# Nanobody edits against Escherichia coli photolyase

The target is the photolyase/cryptochrome alpha/beta domain of Escherichia coli deoxyribodipyrimidine photo-lyase, an enzyme that uses light to repair UV-damaged DNA.

Target sequence: TTHLVWFRQDLRLHDNLALAAACRNSSARVLALYIATPRQWATHNMSPRQAELINAQLNGLQIALAEKGIPLLFREVDDFVASVEIVKQVCAENSVTHLFYNYQYEVNERARDVEVERALRNVVCEGFDDSVI

The site comprises a helical face from Glu52 to Lys68, a loop from Gly69 to Pro71 and a strand from Leu72 to Arg75, together with nearby Leu31 and Asn94.

Starting nanobody (VHH): EVQLVESGGRLVRTGGSLRLSCAASGFTFSKFNMGWFRQAPGKEREVVAAIMGSGGSTTHASFVKGRFTISRDNAKNTVYLQMNSLKPEDTAVYYCAAVYATGYTVEGFKLYWGQGTQVTVSS

The predicted pose of the binder on its target:
């Protein structure tokens, strides 16, 4: 059994519902994935400083996950549509059985997540409401 | 053979400063993200700070806010942790760690550890 945690905005180990769920079964192999979409971010006015902050968060996350035996896979693509194909590819290459993520509620992100679930016929997809608004 | 050797841990008084060093060998240093962890007696190991192999971006745990600074010198294959305004709760064994910074794959994934250096902060 291989679990994939797909990190989007919740770049943290603590108080992360998707990560906790993925790790509940101690016999499962756990992998983590982050997909950067810099052109998509540019349409949402992301500054160079905000991009640098994300990179620093990913570095901290990578090392913390590695201490728990969890590799963090990093990919970069042009937009959310291309992200769907990357998730499919990572799942196929690693024999992923379960995909875990925390919901995002903006229109484009929701559409991406719906397309991922539709594209992954042989993977159990579990989304979590981890928002603290 | 990959080696990470920490040094600089010692007894210091509350409010004091200390600089830890971690000398790395056996790999291409600039291609690795580096970090410092600590483990106090009876507690789980926790990340203190991390620094990217390229670009030098850093992150620090919230519990050290402004007191500790991670840095690296790629010419000397060394990562540092500058520790200021030390408190008794900073007492721990501090570990240097390395993970490959690029080409993230399941194959070849490995976290390398040093042996640790003891920091003790007296009241």
């Amino acid at each position: 059994t291989t679990h994939l945690v797909w990190f989007r905005q919740d770049l943290r180990l603590h108080d992360n519902l998707a990560l906790a769920a993925a790790c509940r079964n101690s016999s499962a192999r756990v992998l983590a994935l982050y997909i950067a979409t810099p052109r998509q971010w540019a349409t949402h006015n992301m500054s160079p400083r905000q991009a640098e902050l994300i990179n620093a968060q990913l570095n901290g996350l990578q090392i913390a996950l590695a201490e728990k035996g969890i590799p963090l896979l990093f990919r970069e693509v042009d937009d959310f549509v291309a992200s769907v194909e990357i998730v499919k590819q990572v799942c196929a290459e690693n024999s992923v059985t379960h995909l875990f993520y925390n919901y995002q509620y903006e229109v484009n992100e929701r559409a991406r997540d719906v397309e991922v679930e539709r594209a992954l016929r042989n993977v159990v997809c579990e989304g979590f409401d981890d928002s603290v608004i | 053979e990959v080696q990470l050797v920490e040094s600089g841990g010692r007894l210091v008084r509350t409010g004091g400063s200390l600089r830890l060093s971690c000398a790395a060998s056996g790999f291409t240093f600039s291609k690795f993200n580096m970090g410092w962890f600590r483990q106090a007696p009876g507690k789980e190991r926790e990340v203190v700070a991390a620094i990217m192999g390229s670009g030098g971006s850093t992150t620090h745990a919230s519990f050290v806010k402004g007191r500790f600074t991670i840095s690296r010198d790629n010419a000397k294959n060394t990562v540092y942790l500058q520790m200021n305004s030390l408190k008794p709760e900073d007492t721990a064994v501090y570990y240097c760690a390395a993970v490959y910074a690029t080409g993230y794959t399941v194959e070849g994934f490995k976290l390398y550890w040093g042996q640790g250096t003891q920091v003790t902060v007296s009241s």

Numbering is sequential along each chain and follows no antibody scheme. All structures and binding effects described here come from computation, not experiment.

At the start, binder CDR1 and CDR2 meet the target helix, as do framework residues Phe37 and Trp113. CDR3 extends from the helix across the loop to the strand. Each mutant is made from, and compared with, the working design, meaning the best design so far.

## 1. V106A

With V106A, the nanobody is expected to be about as strong a binder as before, and the edit is not kept. In CDR3, Ala106 still rests against target Leu31, as valine does, and adds a backbone hydrogen bond to target Asn94. The branched side chain appears dispensable in this background.

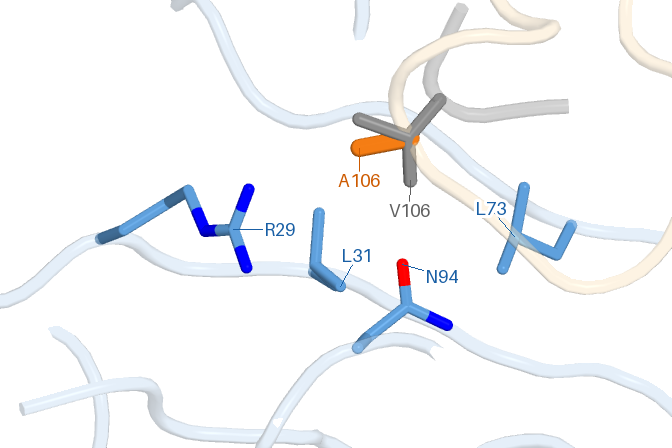
V106A is shown near target Arg29, Leu31, Leu73 and Asn94, with the old side chain gray, the new one orange and target residues blue. Dashes in these pictures mark polar contacts in a single prediction; only those that persist from model to model count as bonds in the text.

## 2. T59Y

T59Y is expected to give a much stronger binder and becomes the working design. In CDR2, Thr59 contacts only target Gly60, whereas Tyr59 lies across target Ala56, Asn59 and Gly60. Binder Val47 also gains packing against target Ile63 and Ala64, and binder Ala50 against target Asn59. Alanine and glycine leave a shallow patch on the helix, which an aromatic ring plausibly covers better than threonine.

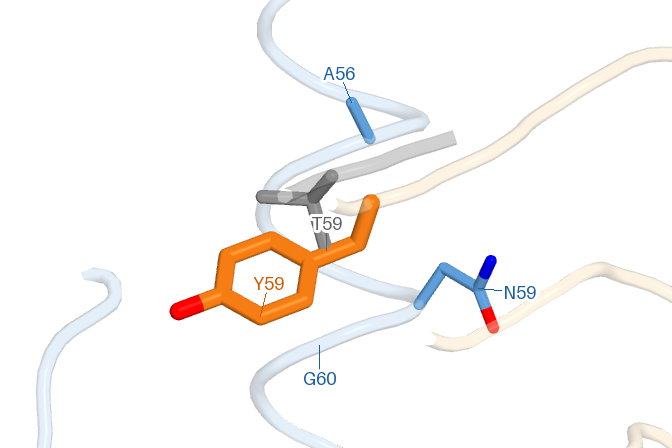
T59Y is shown with target Ala56, Asn59 and Gly60.

## 3. N33Y/A50Y/L111T

The N33Y/A50Y/L111T mutant is expected to be a much weaker binder and is discarded. In the working design, binder Asn33 hydrogen-bonds to target Gln62, binder Ala50 sits against target Asn59, and binder Leu111 meets target Ala66 and Glu67. The mutant cannot be placed reliably on the target, so its contacts are unknown. The tyrosines may crowd the helix, or threonine may remove useful packing, but these effects cannot be separated.

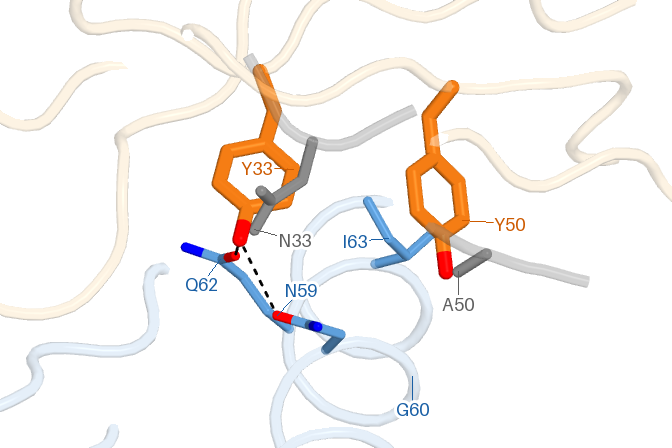
N33Y and A50Y are shown with target Asn59, Gly60, Gln62 and Ile63.

## 4. M34F/S57Y/T105Y

M34F/S57Y/T105Y leaves expected binding essentially unchanged and is not carried forward. In CDR2, Tyr57 keeps serine's backbone hydrogen bond to target Asn59 and adds packing against target Asn55. Binder positions 34 and 105 only graze target Ile63 and Leu73, respectively, before and after. Much of the added aromatic surface thus seems to go unused.

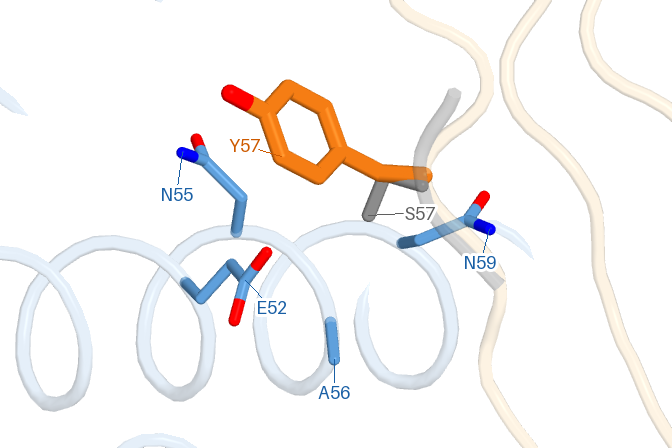
S57Y is shown with target Glu52, Asn55, Ala56 and Asn59.

## 5. T58Y/V106I

A weaker binder is expected from T58Y/V106I, so the working design stands. Binder Ile106 retains valine's contacts with target Leu31 and Leu73 and also reaches target Pro71. Binder position 58 stays peripheral, but its neighbor Ser57 loses a backbone hydrogen bond to target Asn59. A disturbance of CDR2 may outweigh the added packing, although neither edit is tested alone.

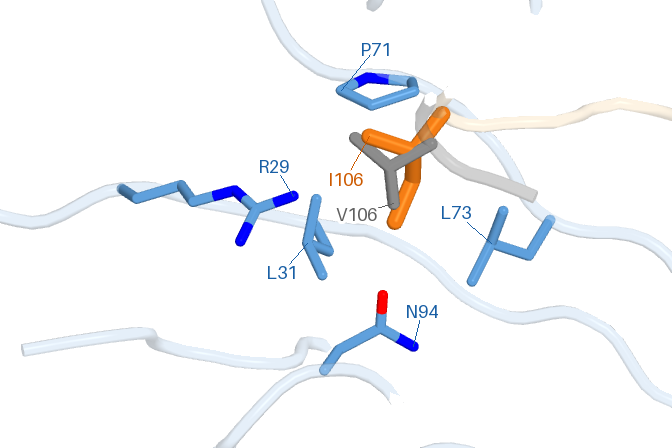
V106I is shown with target Arg29, Leu31, Pro71, Leu73 and Asn94.

## 6. T102R

The T102R mutant is expected to be a weaker binder and is set aside. In CDR3, Thr102 has no consistent target contact, and Arg102 only brushes target Leu73. Meanwhile, binder Tyr59, Val106 and Phe109 lose packing against target Ala56, Leu31 and Gly69, respectively. In this background, arginine seems to shift the pose without finding a polar partner.

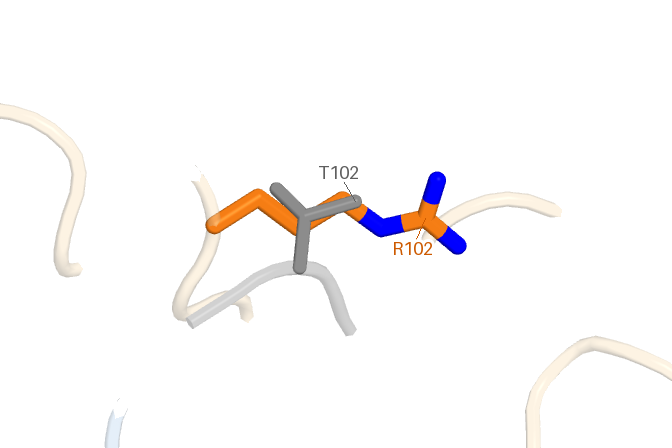
T102R is shown with the old binder superposed on the new pose and no target residue near enough to draw.

## 7. G103I/Y104R

G103I/Y104R is expected to make a stronger binder, and both edits join T59Y in the working design. Binder Ile103 preserves glycine's main-chain hydrogen bond with target Phe74, loses that to target Arg75, and adds packing against target Leu72 and Leu73. Binder Arg104, like tyrosine, lies against target Arg75 and forms a backbone hydrogen bond to it, but brings like charges together. Binder Ala50 and Val99 also gain contact with target Ile63. Covering the strand's leucines is a plausible source of the gain, though this mutant isolates neither edit.

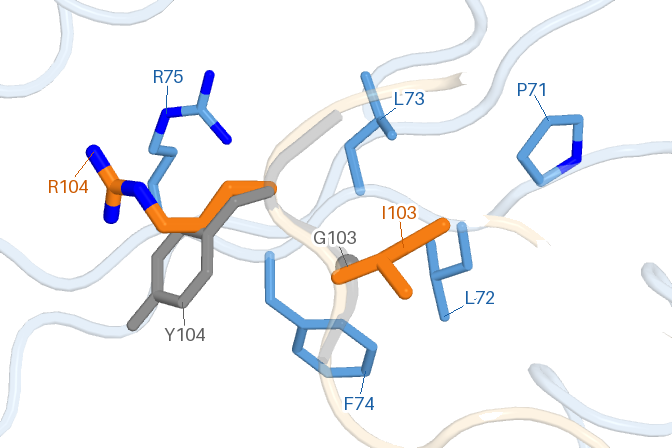
G103I and Y104R are shown with target Pro71, Leu72, Leu73, Phe74 and Arg75.

## 8. Y100R/T102R

Y100R/T102R yields a binder of similar expected strength and is not adopted. Binder position 100 keeps its backbone hydrogen bond to target Gln62 despite the new side chain. Binder Arg102 lies against target Phe74, as Thr102 now does, and adds a hydrogen bond to target Asn55. Losses elsewhere may offset this, including the working design's salt bridge between framework Arg45 and target Glu67.

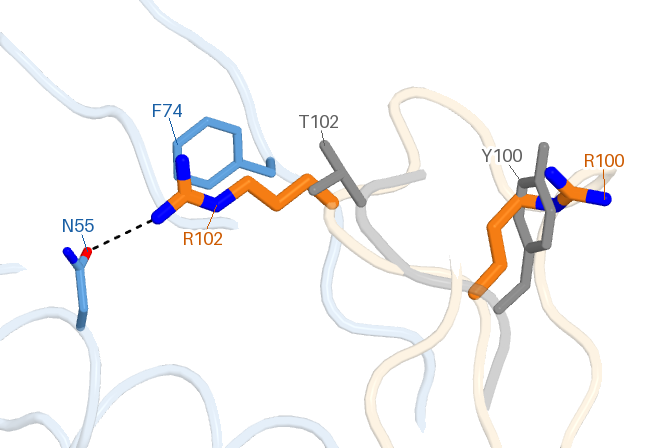
Y100R and T102R are shown with target Asn55 and Phe74.

## 9. S57H/I103R

The S57H/I103R mutant is expected to be neither a stronger nor a weaker binder, and both edits are dropped. Binder His57 adds a hydrogen bond to target Glu52 and packing against target Asn55. Binder Arg103 gives up isoleucine's contacts with target Leu72 and Leu73 but keeps the main-chain bond with target Phe74. Either gains and losses cancel, or the leucine contacts matter only modestly.

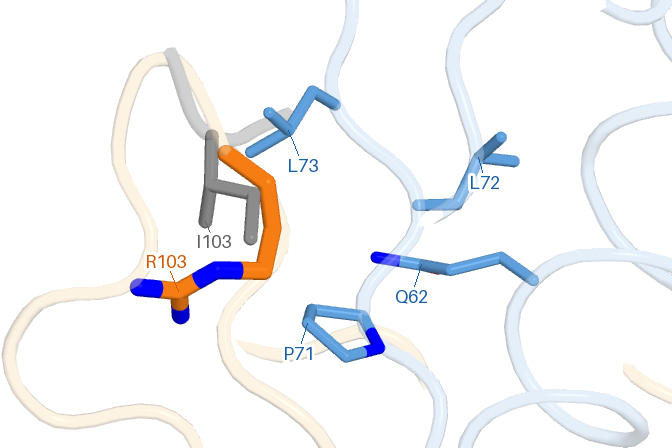
I103R is shown with target Gln62, Pro71, Leu72 and Leu73.

## 10. M34W/R104Y

Expected binding stays about level with M34W/R104Y, and the working design is unchanged. Binder Trp34, like methionine, scarcely reaches target Ile63. Restoring binder Tyr104 removes the like-charge pairing and moves packing from target Arg75 to Phe74, while the backbone hydrogen bond persists. This suggests that Arg104 is not essential to the gain in mutant 7.

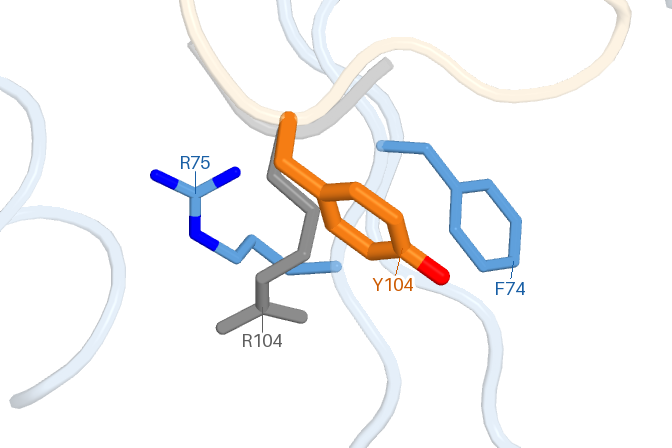
R104Y is shown with target Phe74 and Arg75.

## 11. Y59T

The reversion Y59T is expected to produce a weaker binder, so tyrosine stays. Binder Tyr59 covers target Gly60 in the working design, whereas Thr59 contacts target Ala56. Hydrogen bonds to target Asn59 also rearrange, with binder Ala50 and Ser57 giving way to Asn33 and Ile51. Together with mutant 2, this supports a preference for the ring in different backgrounds.

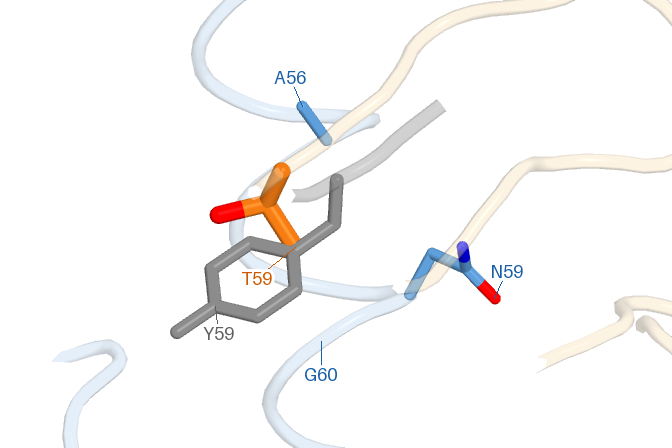
Y59T is shown with target Ala56, Asn59 and Gly60.

## 12. Y59T/F109Y

Y59T/F109Y is expected to be a much weaker binder and is rejected. Binder Thr59 here touches target Ala56 and Gly60. In CDR3, Tyr109 keeps phenylalanine's packing against target Ala66 and Pro71 and hydrogen-bonds to the Ala66 backbone, but loses target Gly69. The salt bridge from binder Arg45 to target Glu67 also disappears. Because the drop exceeds that for Y59T alone, F109Y probably adds a cost, perhaps because the hydroxyl fits poorly against the loop.

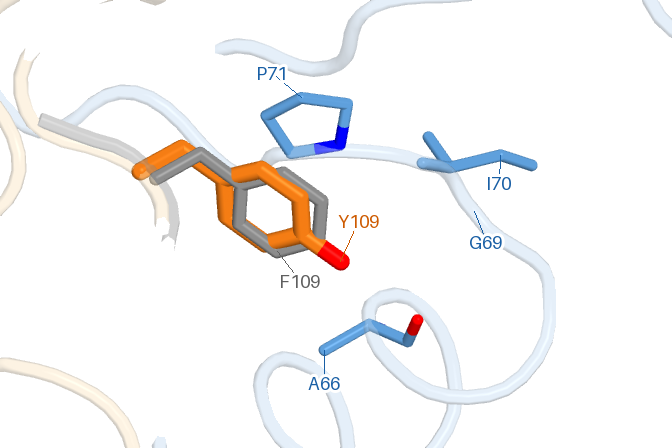
F109Y is shown with target Ala66, Gly69, Ile70 and Pro71.

## 13. T58S/R104G

A comparable binder is expected from T58S/R104G, which is not retained. Binder position 58 remains at the margin. Binder Gly104 loses both the packing and the charge proximity with target Arg75, yet keeps the backbone hydrogen bond. Tyrosine, arginine and glycine all support that bond, suggesting that the backbone matters most here.

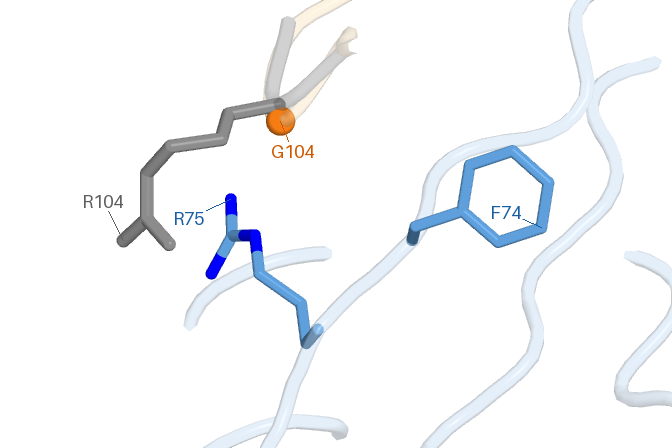
R104G is shown with target Phe74 and Arg75.

## 14. I51Q

I51Q makes little difference to expected binding and is left out. Both isoleucine and glutamine at this CDR2 position only skim target Asn59. Binder Asn33 gains hydrogen bonding to that residue, while binder Thr102 loses contact with target Phe74. The marginal location may explain why a polar replacement is tolerated.

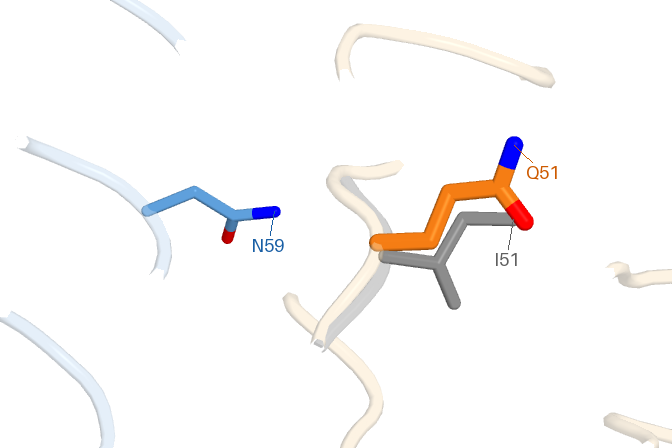
I51Q is shown with target Asn59.

## 15. F32Y/M52S/T102R

The F32Y/M52S/T102R mutant is expected to be a slightly stronger binder and becomes the working design. Binder position 32, in CDR1, makes no lasting target contact in either form. Binder Ser52 gives up methionine's packing against target Asn55 and Asn59, while binder Arg102 and Ser57 gain hydrogen bonds to those residues, respectively. Arg102 also keeps threonine's contact with target Phe74. Polar partners may suit these asparagines, but no edit can be credited alone, particularly as T102R brings no predicted gain in mutants 6 and 8.

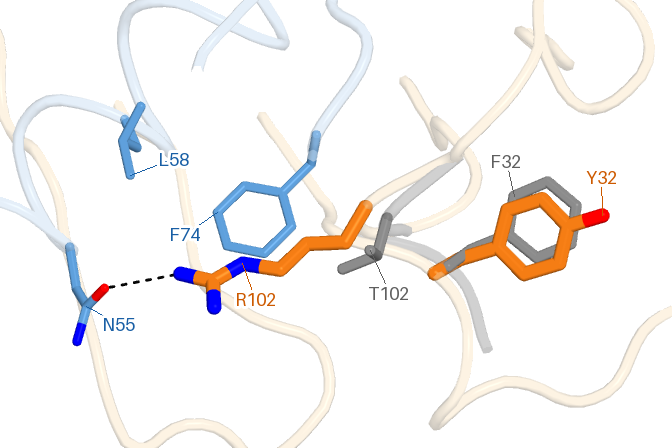
T102R and F32Y are shown with target Asn55, Leu58 and Phe74.

## Final design and interface preferences

The best design overall carries F32Y/M52S/T59Y/T102R/G103I/Y104R. It is expected to be a much stronger binder than the starting nanobody, and its interface is modelled with confidence.

Final sequence: EVQLVESGGRLVRTGGSLRLSCAASGFTFSKYNMGWFRQAPGKEREVVAAISGSGGSTYHASFVKGRFTISRDNAKNTVYLQMNSLKPEDTAVYYCAAVYARIRTVEGFKLYWGQGTQVTVSS

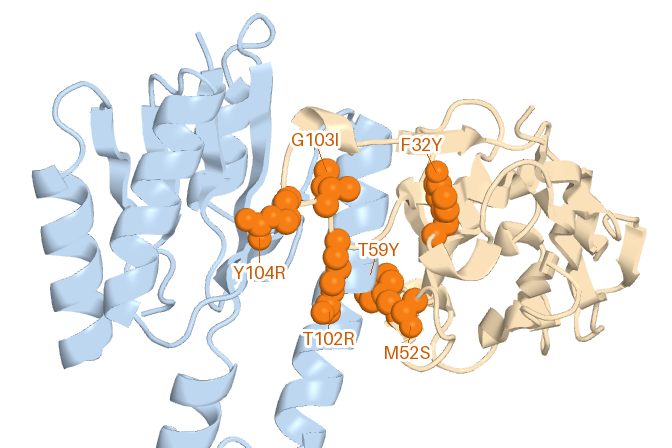
The final complex is shown with the target pale blue, the binder pale orange and side chains that differ from the start as orange spheres.

The predictions most clearly favor tyrosine over threonine at binder position 59, above target Gly60. They also appear to favor phenylalanine at binder position 109, against target Ala66, Gly69 and Pro71. Along the helix, the final model places hydrophobic binder residues Phe37, Val99, Leu111 and Trp113 over target Ile63, Ala66 and Glu67. Polar binder residues complete this face: Asn33 meets target Gln62, Arg45 meets target Glu67, Ser57 meets target Asn59, and Arg102 meets target Asn55. Most of these roles are not tested individually, and that of Arg102 depends on the background.

Along the strand, the favored designs keep backbone hydrogen bonds from binder positions 103 and 104 to target Phe74 and Arg75. A hydrophobic side chain at 103 may help, whereas 104 accepts varied chemistry. The predictions argue against the combinations N33Y/A50Y/L111T and T58Y/V106I, and probably against a hydroxyl on binder Phe109. They show no evident reward for larger side chains at the peripheral binder positions 34, 58 and 105.